The binder covers a patch of loops and adjoining strand on a BspA family leucine-rich repeat surface protein from Olsenella sp. AM30-3LB, where aromatic and aliphatic side chains lie beside polar and charged ones.

The target sequence is: HFDTSQVTDMRWMFRGCESLTSLDVSSFDTSEVTDMDYMFYDCRSLTLLDVSHFDTSKVTSMRNMFYDCSSLNKITFGDKFVIN

The starting design, an antibody Fv, is: VH: DVQLQQSGAELVRPGASVKLSCKASGYTFPLATLHWVKQTPVHGLEWIGAIFFYIGATAYSQKFKGKATKTADKSSSTAYMELRSLTSEDSAVYYCTIWPFTNPKPMYWGQGTLVTVSS VL: DIVMTQSPKSMSMSVGERVTLSCKASENDDYYISWYQQKPEQSPKLLIYGDSTRYTGVPDRFTGSGSATDFTLTLSSVQAEDLADYYCGQYDPFRFTFGAGTKLELK

Structure prediction before any mutation:
């Protein structure tokens, strides 16, 4: 079981997952993450994404994080989702 | 069709504040970011900041932190920007522009609001 | 903050001429470049996004190209209706920048 509590870099994690229709990231601990560039880039079949548990307080870059998620029609953000 | 209707021209004194509005009609994007842009003859277009309607999250250009405050009313589909401590350098046309969170198409622009700060 | 430097500041052209407008980023920060057209007394309009993709309805005489820090907008054959100010900029839903613009005039 992977522990993400000390992960600082989530760049490109799901980049180009073009066929993915659903994605469960509820187990991710983002409290130490500093970089989310391209994390969901070109996930063009994804329709919903729940990132309500994401803590972006230490994230300094989110470049193109959701670019070309062309089917995405709902993202759930939490109160710790901030833009630095 | 989507239209962004901005509030009317403002004539204000130095030191005062002004609150500008931008109302989206016909807008059906599930996810969108609204941006405010300043335009002067000297500097051209300058980005002020952005706001997400659903969560109120904001981003600001470093130059405009402390000058501009953005809010939104989702029930009326209206975004607001307050500019405070006005000086003659704040005289400009201010645009709102809105586009989907996931890329810049389709992109819509308001007609602009002229703010004149008279000394 | 990144600076987008456009050149020239203005350019006078005849109908039918080929025009190349320059946009340089002060550093390579890997954001996509967009290009905008603004005619007198109108709001800006998106021409090119994603460095080189034409927005819907934009004539194919407009071509965006470039990479890293050096970008260009090329008009293969300028038309009278292309007289406008042209801006480049970096975009993202959380960050947006502009160059100072290039004014395209008719001789």
């Amino acid at each position: 079981h992977f522990d993400t509590s000390q992960v600082t870099d989530m760049r490109w994690m799901f980049r180009g997952c073009e066929s993915l229709t659903s994605l469960d990231v509820s187990s991710f601990d983002t409290s130490e993450v500093t970089d989310m560039d391209y994390m969901f880039y070109d996930c063009r079949s994804l329709t919903l994404l729940d990132v309500s548990h994401f803590d972006t307080s230490k994230v300094t870059s989110m470049r193109n994080m959701f670019y070309d998620c062309s089917s995405l029609n709902k993202i759930t953000f939490g109160d710790k989702f901030v833009i630095n | 069709d989507v239209q962004l209707q901005q509030s009317g021209a403002e004539l204000v004194r130095p030191g005062a504040s002004v609150k500008l509005s931008c109302k989206a009609s016909g807008y059906t994007f599930p996810l969108a970011t609204l941006h405010w842009v300043k335009q002067t003859p000297v500097h051209g277009l300058e980005w002020i900041g952005a706001i997400f309607f659903y969560i109120g999250a904001t981003a600001y250009s470093q130059k405009f932190k402390g000058k501009a405050t953005k809010t939104a009313d989702k029930s009326s589909s209206t975004a607001y920007m307050e500019l405070r401590s006005l000086t003659s350098e704040d005289s400009a046309v201010y645009y709102c522009t809105i586009w989907p969170f996931t890329n810049p198409k389709p992109m819509y622009w308001g007609q602009g609001t002229l703010v004149t700060v008279s000394s | 903050d990144i600076v987008m430097t456009q050149s020239p500041k203005s350019m006078s052209m005849s109908v039918g001429e080929r025009v190349t407008l320059s946009c340089k980023a002060s550093e390579n920060d890997d954001y996509y470049i967009s290009w905008y057209q603004q005619k007198p007394e109108q709001s800006p309009k998106l021409l090119i996004y994603g460095d080189s993709t034409r927005y819907t309805g934009v004539p194919d005489r407009f071509t965006g190209s470039g990479s890293a820090t050096d970008f260009t907008l090329t008009l293969s054959s300028v038309q009278a209706e292309d007289l406008a100010d042209y801006y480049c900029g970096q975009y993202d839903p959380f960050r947006f920048t502009f160059g100072a613009g290039t004014k395209l005039e008719l001789k």

Numbering is sequential along each chain; binder residues are marked VH or VL, and unmarked residues belong to the target. Initially, VH reaches Phe66 through Cys69, Asn73, Ile75, Phe77 and Ile83, while VL meets Tyr38, Tyr41, Met62 through Asn64, Tyr67 and Ile83. All structures and binding effects described here are computed predictions, not experimental observations.

The VH P30A mutant's predicted binding parallels that of the starting design. In CDR-H1, VH Pro30 rests against Asn73, which the smaller alanine only grazes. This contact appears to contribute little, and the starting design is retained.

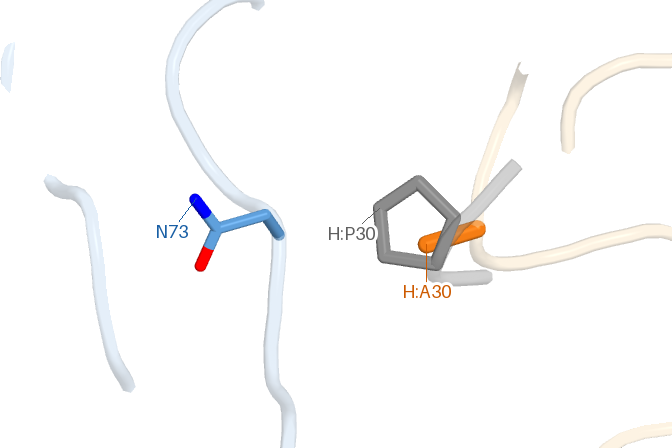
VH P30A beside Asn73, with the old side chain in gray, the new one in orange and the target in blue. These views use one predicted model apiece and draw its polar contacts as dashes; only those that persist from model to model count as bonds in the text.

Per the model, binding after VL D92T falls far below that of the best design so far. VL Asp92, in CDR-L3, forms a hydrogen bond to the backbone of Asn64, whereas the mutant cannot be placed reliably on the target. A branched, neutral threonine is probably a poor substitute for the carboxylate as an acceptor, and aspartate stays.

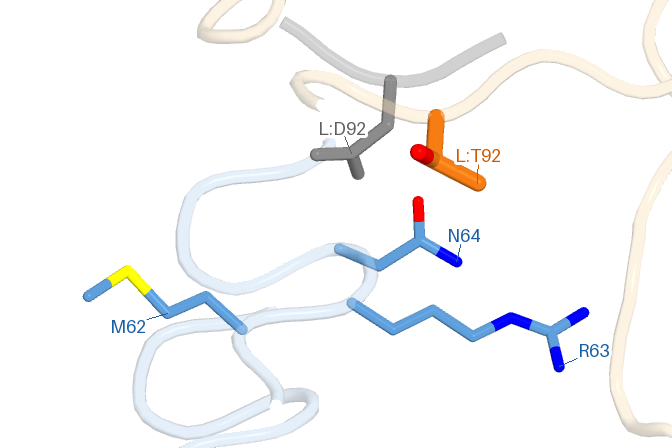
VL D92T with Met62, Arg63 and Asn64 of the target.

The VL D92G mutant seems, in the prediction, to bind far less strongly than the best design so far. Glycine removes the side chain that bonds to Asn64, and again no dependable binding mode emerges. Since threonine and glycine both fail, loss of the carboxylate is a likelier common cause than crowding.

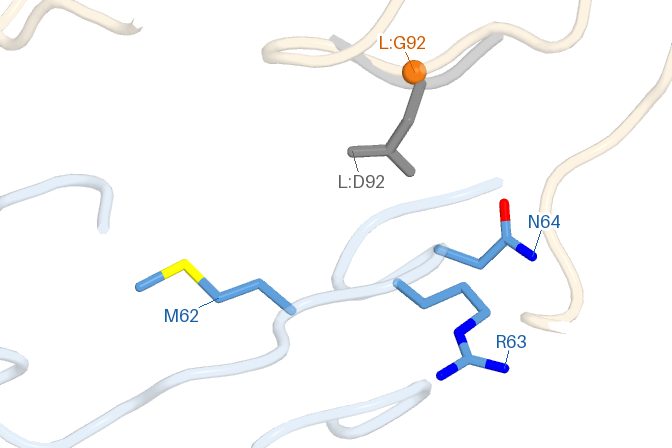
VL D92G laid onto the earlier design's pose, near Met62, Arg63 and Asn64.

In computed binding, the VH T102D mutant underperforms the best design so far. VH Thr102, in CDR-H3, pairs its backbone with that of Asp68 and lies against Cys69. Aspartate keeps the hydrogen bond but loses the packing, and VH Pro30 leaves Asn73. The lost fit against Cys69, perhaps with repulsion from Asp68, may explain the decline.

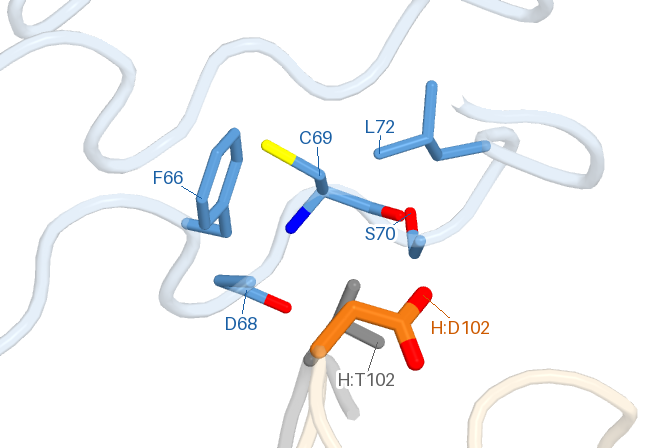
VH T102D among Phe66, Asp68, Cys69, Ser70 and Leu72.

Modelled binding after VH L31F moves downward relative to the best design so far. VH Leu31, in CDR-H1, contacts Ile75, and phenylalanine extends this to Asn73 and Lys74. Elsewhere, VH Ile55 gains Phe81 and VH Ala57 gains Ile83, while VH Pro30 loses Asn73. The broader contact does not explain the poorer result, and leucine is kept.

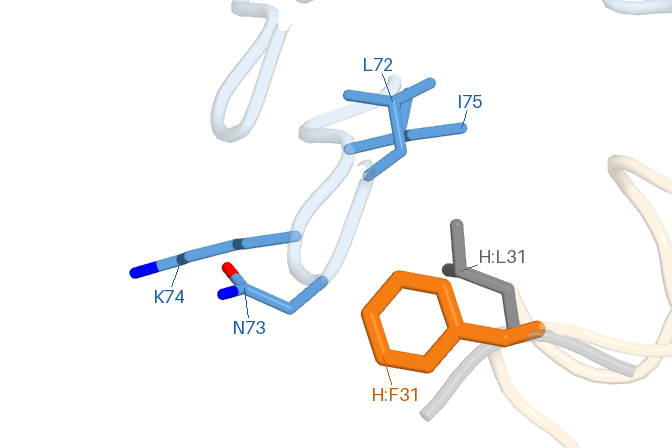
VL-independent view aside, VH L31F is shown with Leu72, Asn73, Lys74 and Ile75.

The VL G50I mutant is expected to bind less strongly than the best design so far. VL Gly50, in CDR-L2, has no persistent target contact, whereas isoleucine reaches Tyr67. VH Ala57 gains Ile83, but VL Asp30 loses a hydrogen bond to Tyr38 and VH Pro30 parts from Asn73. Branched, nonpolar bulk here may shift the interface at a cost that its packing does not repay.

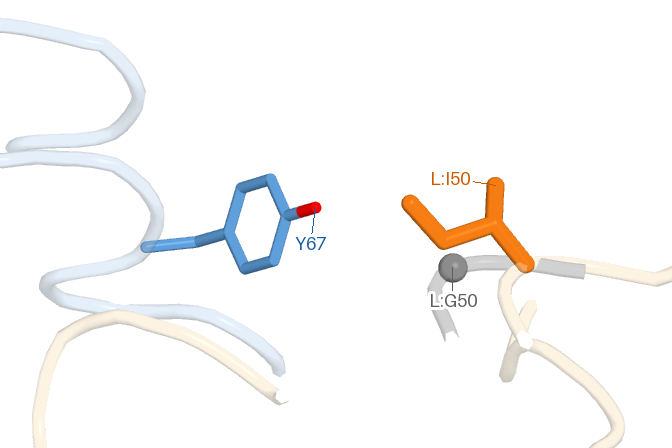
VL G50I next to Tyr67.

Predicted binding of the VL D29T mutant falls short of the best design so far. This CDR-L1 position keeps its backbone hydrogen bond to Arg63, while VH Thr102 gains packing against Phe66 and VH Asn103 a hydrogen bond to Asp68. These contacts do not account for the loss, although removing a negative charge near Arg63 may weaken electrostatic attraction.

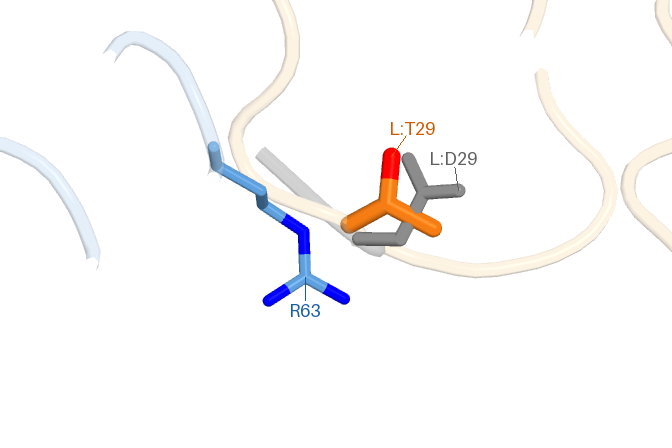
VL D29T beside Arg63.

According to the model, binding after VH F101S drops steeply from the best design so far. VH Phe101, in CDR-H3, sits against Phe66 and Ile75, and with serine the complex has no trustworthy arrangement. The ring probably serves as a hydrophobic anchor that a small hydroxyl side chain cannot replace.

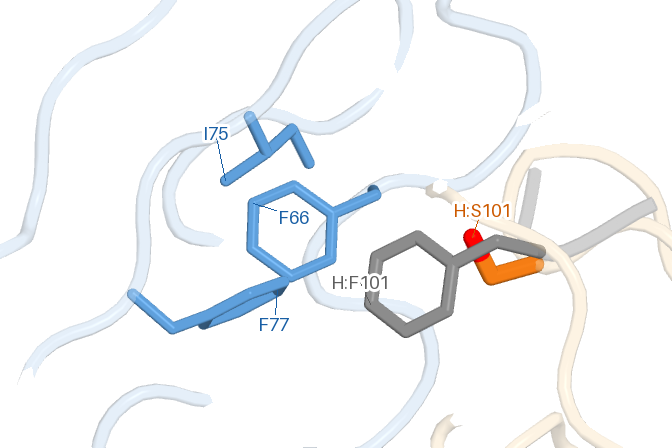
VH F101S with Phe66, Ile75 and Phe77.

It appears from the computation that the VL F94N mutant binds much less strongly than the best design so far. VL Phe94, in CDR-L3, covers Met62 and Ile83, whereas the mutant's placement is uncertain. A polar amide presumably suits these nonpolar partners poorly, and the starting design still stands.

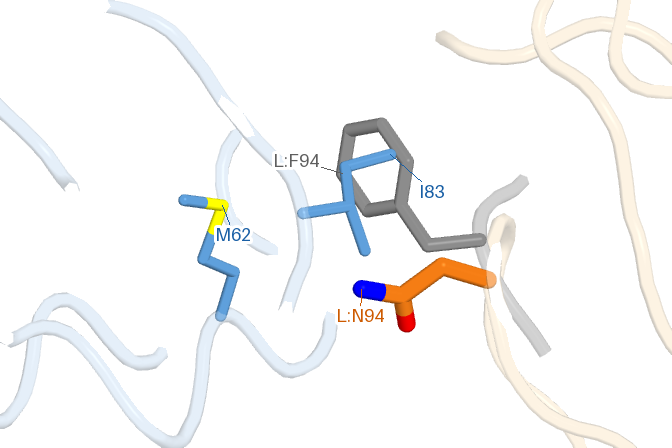
VL F94N near Met62 and Ile83.

The VH A57I mutant's predicted binding outperforms that of the best design so far. VH Ala57, in CDR-H2, scarcely reaches Ile83, but isoleucine packs against both Ile83 and Phe77. The longer aliphatic side chain likely buries hydrophobic surface that alanine leaves open. This replacement is carried forward.

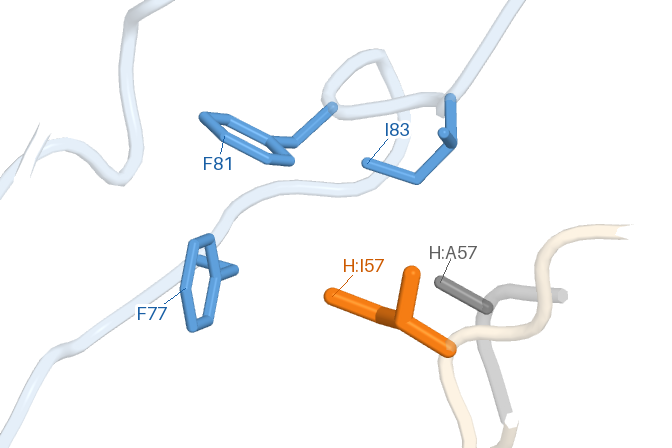
VH A57I with Phe77, Phe81 and Ile83.

Per the model, binding after VL F94A moves sharply downward from the best design so far, which now contains VH Ile57. In this background VL Phe94 contacts Ile83; alanine does too, and VH Phe52 gains contact with the same residue. The partners alone do not explain so large a loss, but together with the asparagine result it suggests a need for a large nonpolar surface.

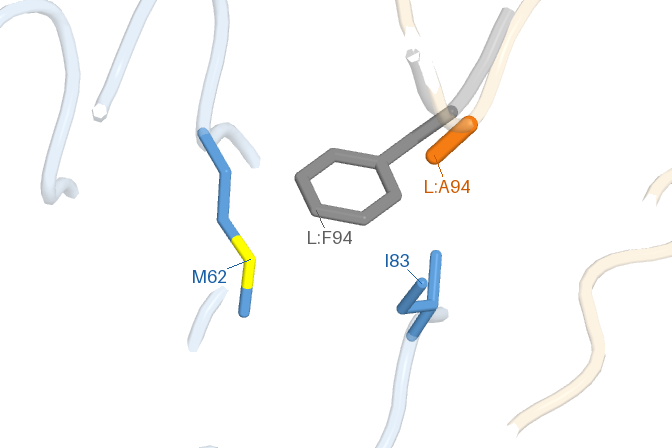
VL F94A near Met62 and Ile83.

The VL G50E mutant is predicted to bind more strongly than the best design so far. Where glycine offers no lasting contact, glutamate both lies against Tyr67 and forms a hydrogen bond with it. VL Tyr91 also gains a hydrogen bond to Tyr67, VH Asn103 gains one to Asp68, and VH Thr102 meets Phe66. Given the isoleucine result, these polar interactions probably matter more than filling space, and they seem to outweigh the proximity of the like-charged Asp68. The replacement is kept alongside VH A57I.

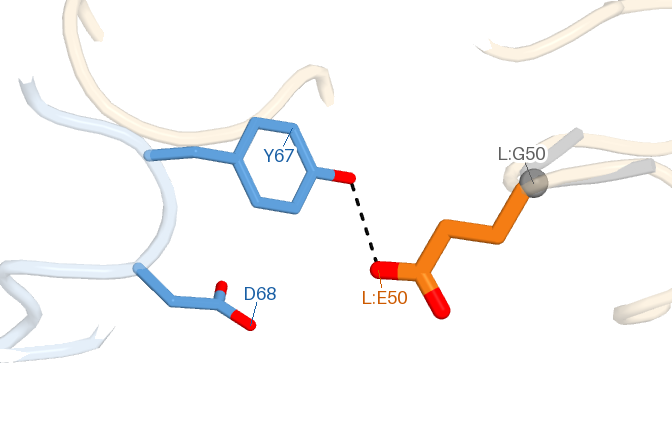
VL G50E beside Tyr67 and Asp68.

In modelled binding, the VH N103L mutant greatly underperforms the best design so far. VH Asn103, in CDR-H3, forms hydrogen bonds to Tyr67 and Asp68, whereas leucine merely brushes Asp68. The bond from VL Tyr91 to Tyr67 and the packing of VH Thr102 against Phe66 also disappear, and VL Glu50 no longer lies near Asp68. Because leucine is similar in size, the amide itself likely supports this network, and it is retained.

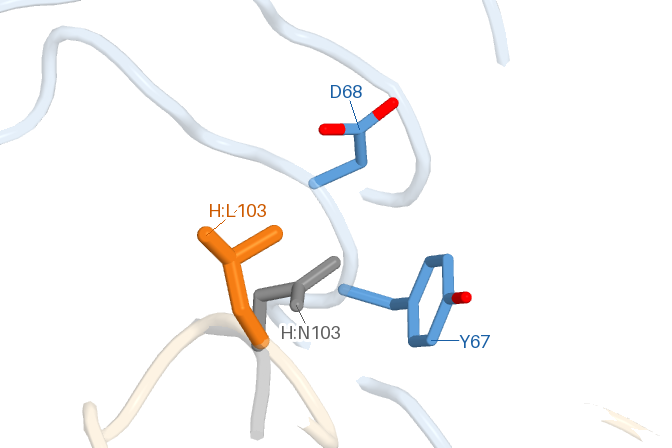
VH N103L with Tyr67 and Asp68.

Computed binding after VL Y49M moves neither up nor down appreciably relative to the best design so far. Either side chain at this framework position only skims Tyr67. VH Asn103 gains packing against Tyr67 while VH Thr102 loses Phe66. The position seems peripheral, and tyrosine stays.

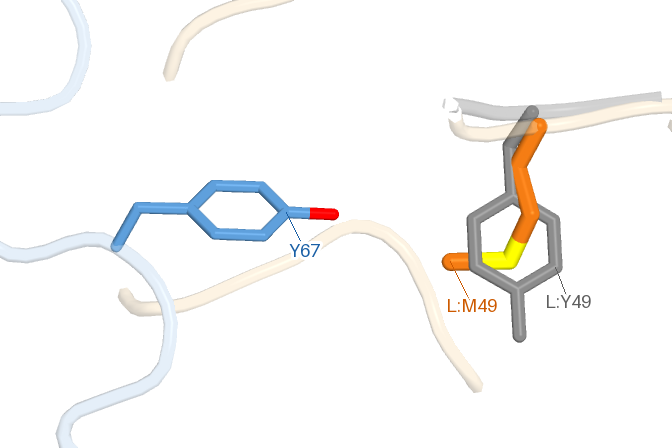
VL Y49M near Tyr67.

The VH I55V mutant seems, by prediction, to bind about as strongly as the best design so far. Valine preserves this CDR-H2 position's contact with Phe77, which VH Phe101 now also reaches. The extra carbon of isoleucine appears dispensable, but the replacement brings no clear gain and is not adopted.

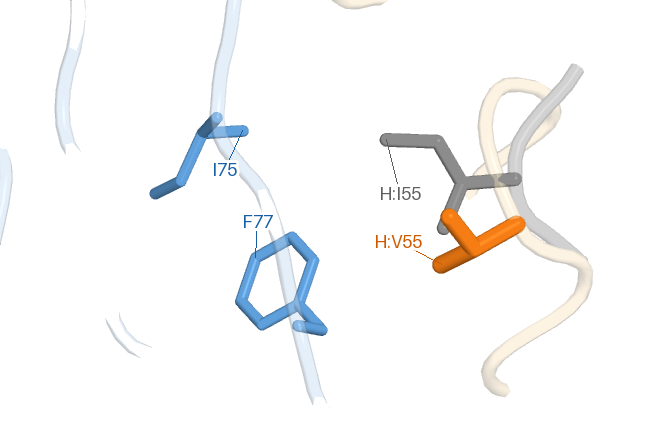
VH I55V with Ile75 and Phe77.

The VH P30Y mutant's expected binding parallels that of the best design so far. Proline rests on Asn73, whereas tyrosine makes only glancing contact with Asn73 and Lys74. As with alanine, loosening this contact seems to cost little, and proline remains.

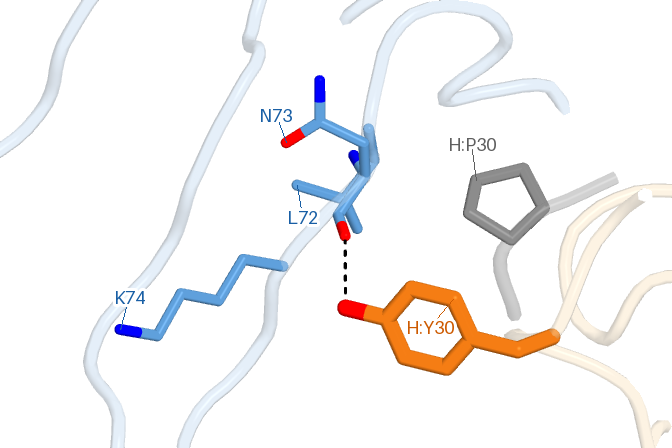
VH P30Y beside Leu72, Asn73 and Lys74.

The best design overall is VH A57I/VL G50E, which is predicted to bind far better than the starting design, with moderate confidence in its modelled interface.

Its sequence is: VH: DVQLQQSGAELVRPGASVKLSCKASGYTFPLATLHWVKQTPVHGLEWIGAIFFYIGITAYSQKFKGKATKTADKSSSTAYMELRSLTSEDSAVYYCTIWPFTNPKPMYWGQGTLVTVSS VL: DIVMTQSPKSMSMSVGERVTLSCKASENDDYYISWYQQKPEQSPKLLIYEDSTRYTGVPDRFTGSGSATDFTLTLSSVQAEDLADYYCGQYDPFRFTFGAGTKLELK

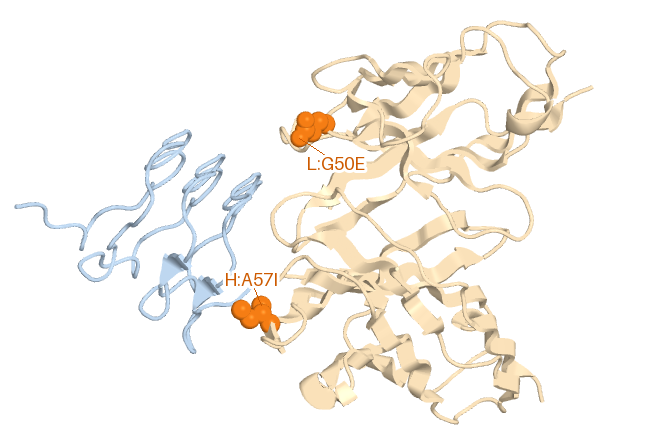
The whole final complex, with the target in pale blue, the binder in pale orange and the side chains of VH A57I/VL G50E as orange spheres.

The predictions favor a binder that covers the target's hydrophobic side chains with substantial nonpolar ones: phenylalanine at VH 101 against Phe66, phenylalanine at VL 94 against Met62 and Ile83, and isoleucine at VH 57 against Phe77 and Ile83. Around Tyr67 and Asp68 they favor hydrogen-bonding partners, supplied by VL Glu50, VL Tyr91 and VH Asn103. They also prefer aspartate at VL 92 for the Asn64 backbone and at VL 29 near Arg63, threonine at VH 102 against Cys69, and leucine over phenylalanine at VH 31. VH 30, VH 55 and VL 49 tolerate the replacements tried. The changes to avoid, on these predictions, are shrinking the aromatic anchors, removing either of those aspartates, placing aspartate at VH 102, and offering Tyr67 and Asp68 purely nonpolar side chains at VL 50 or VH 103.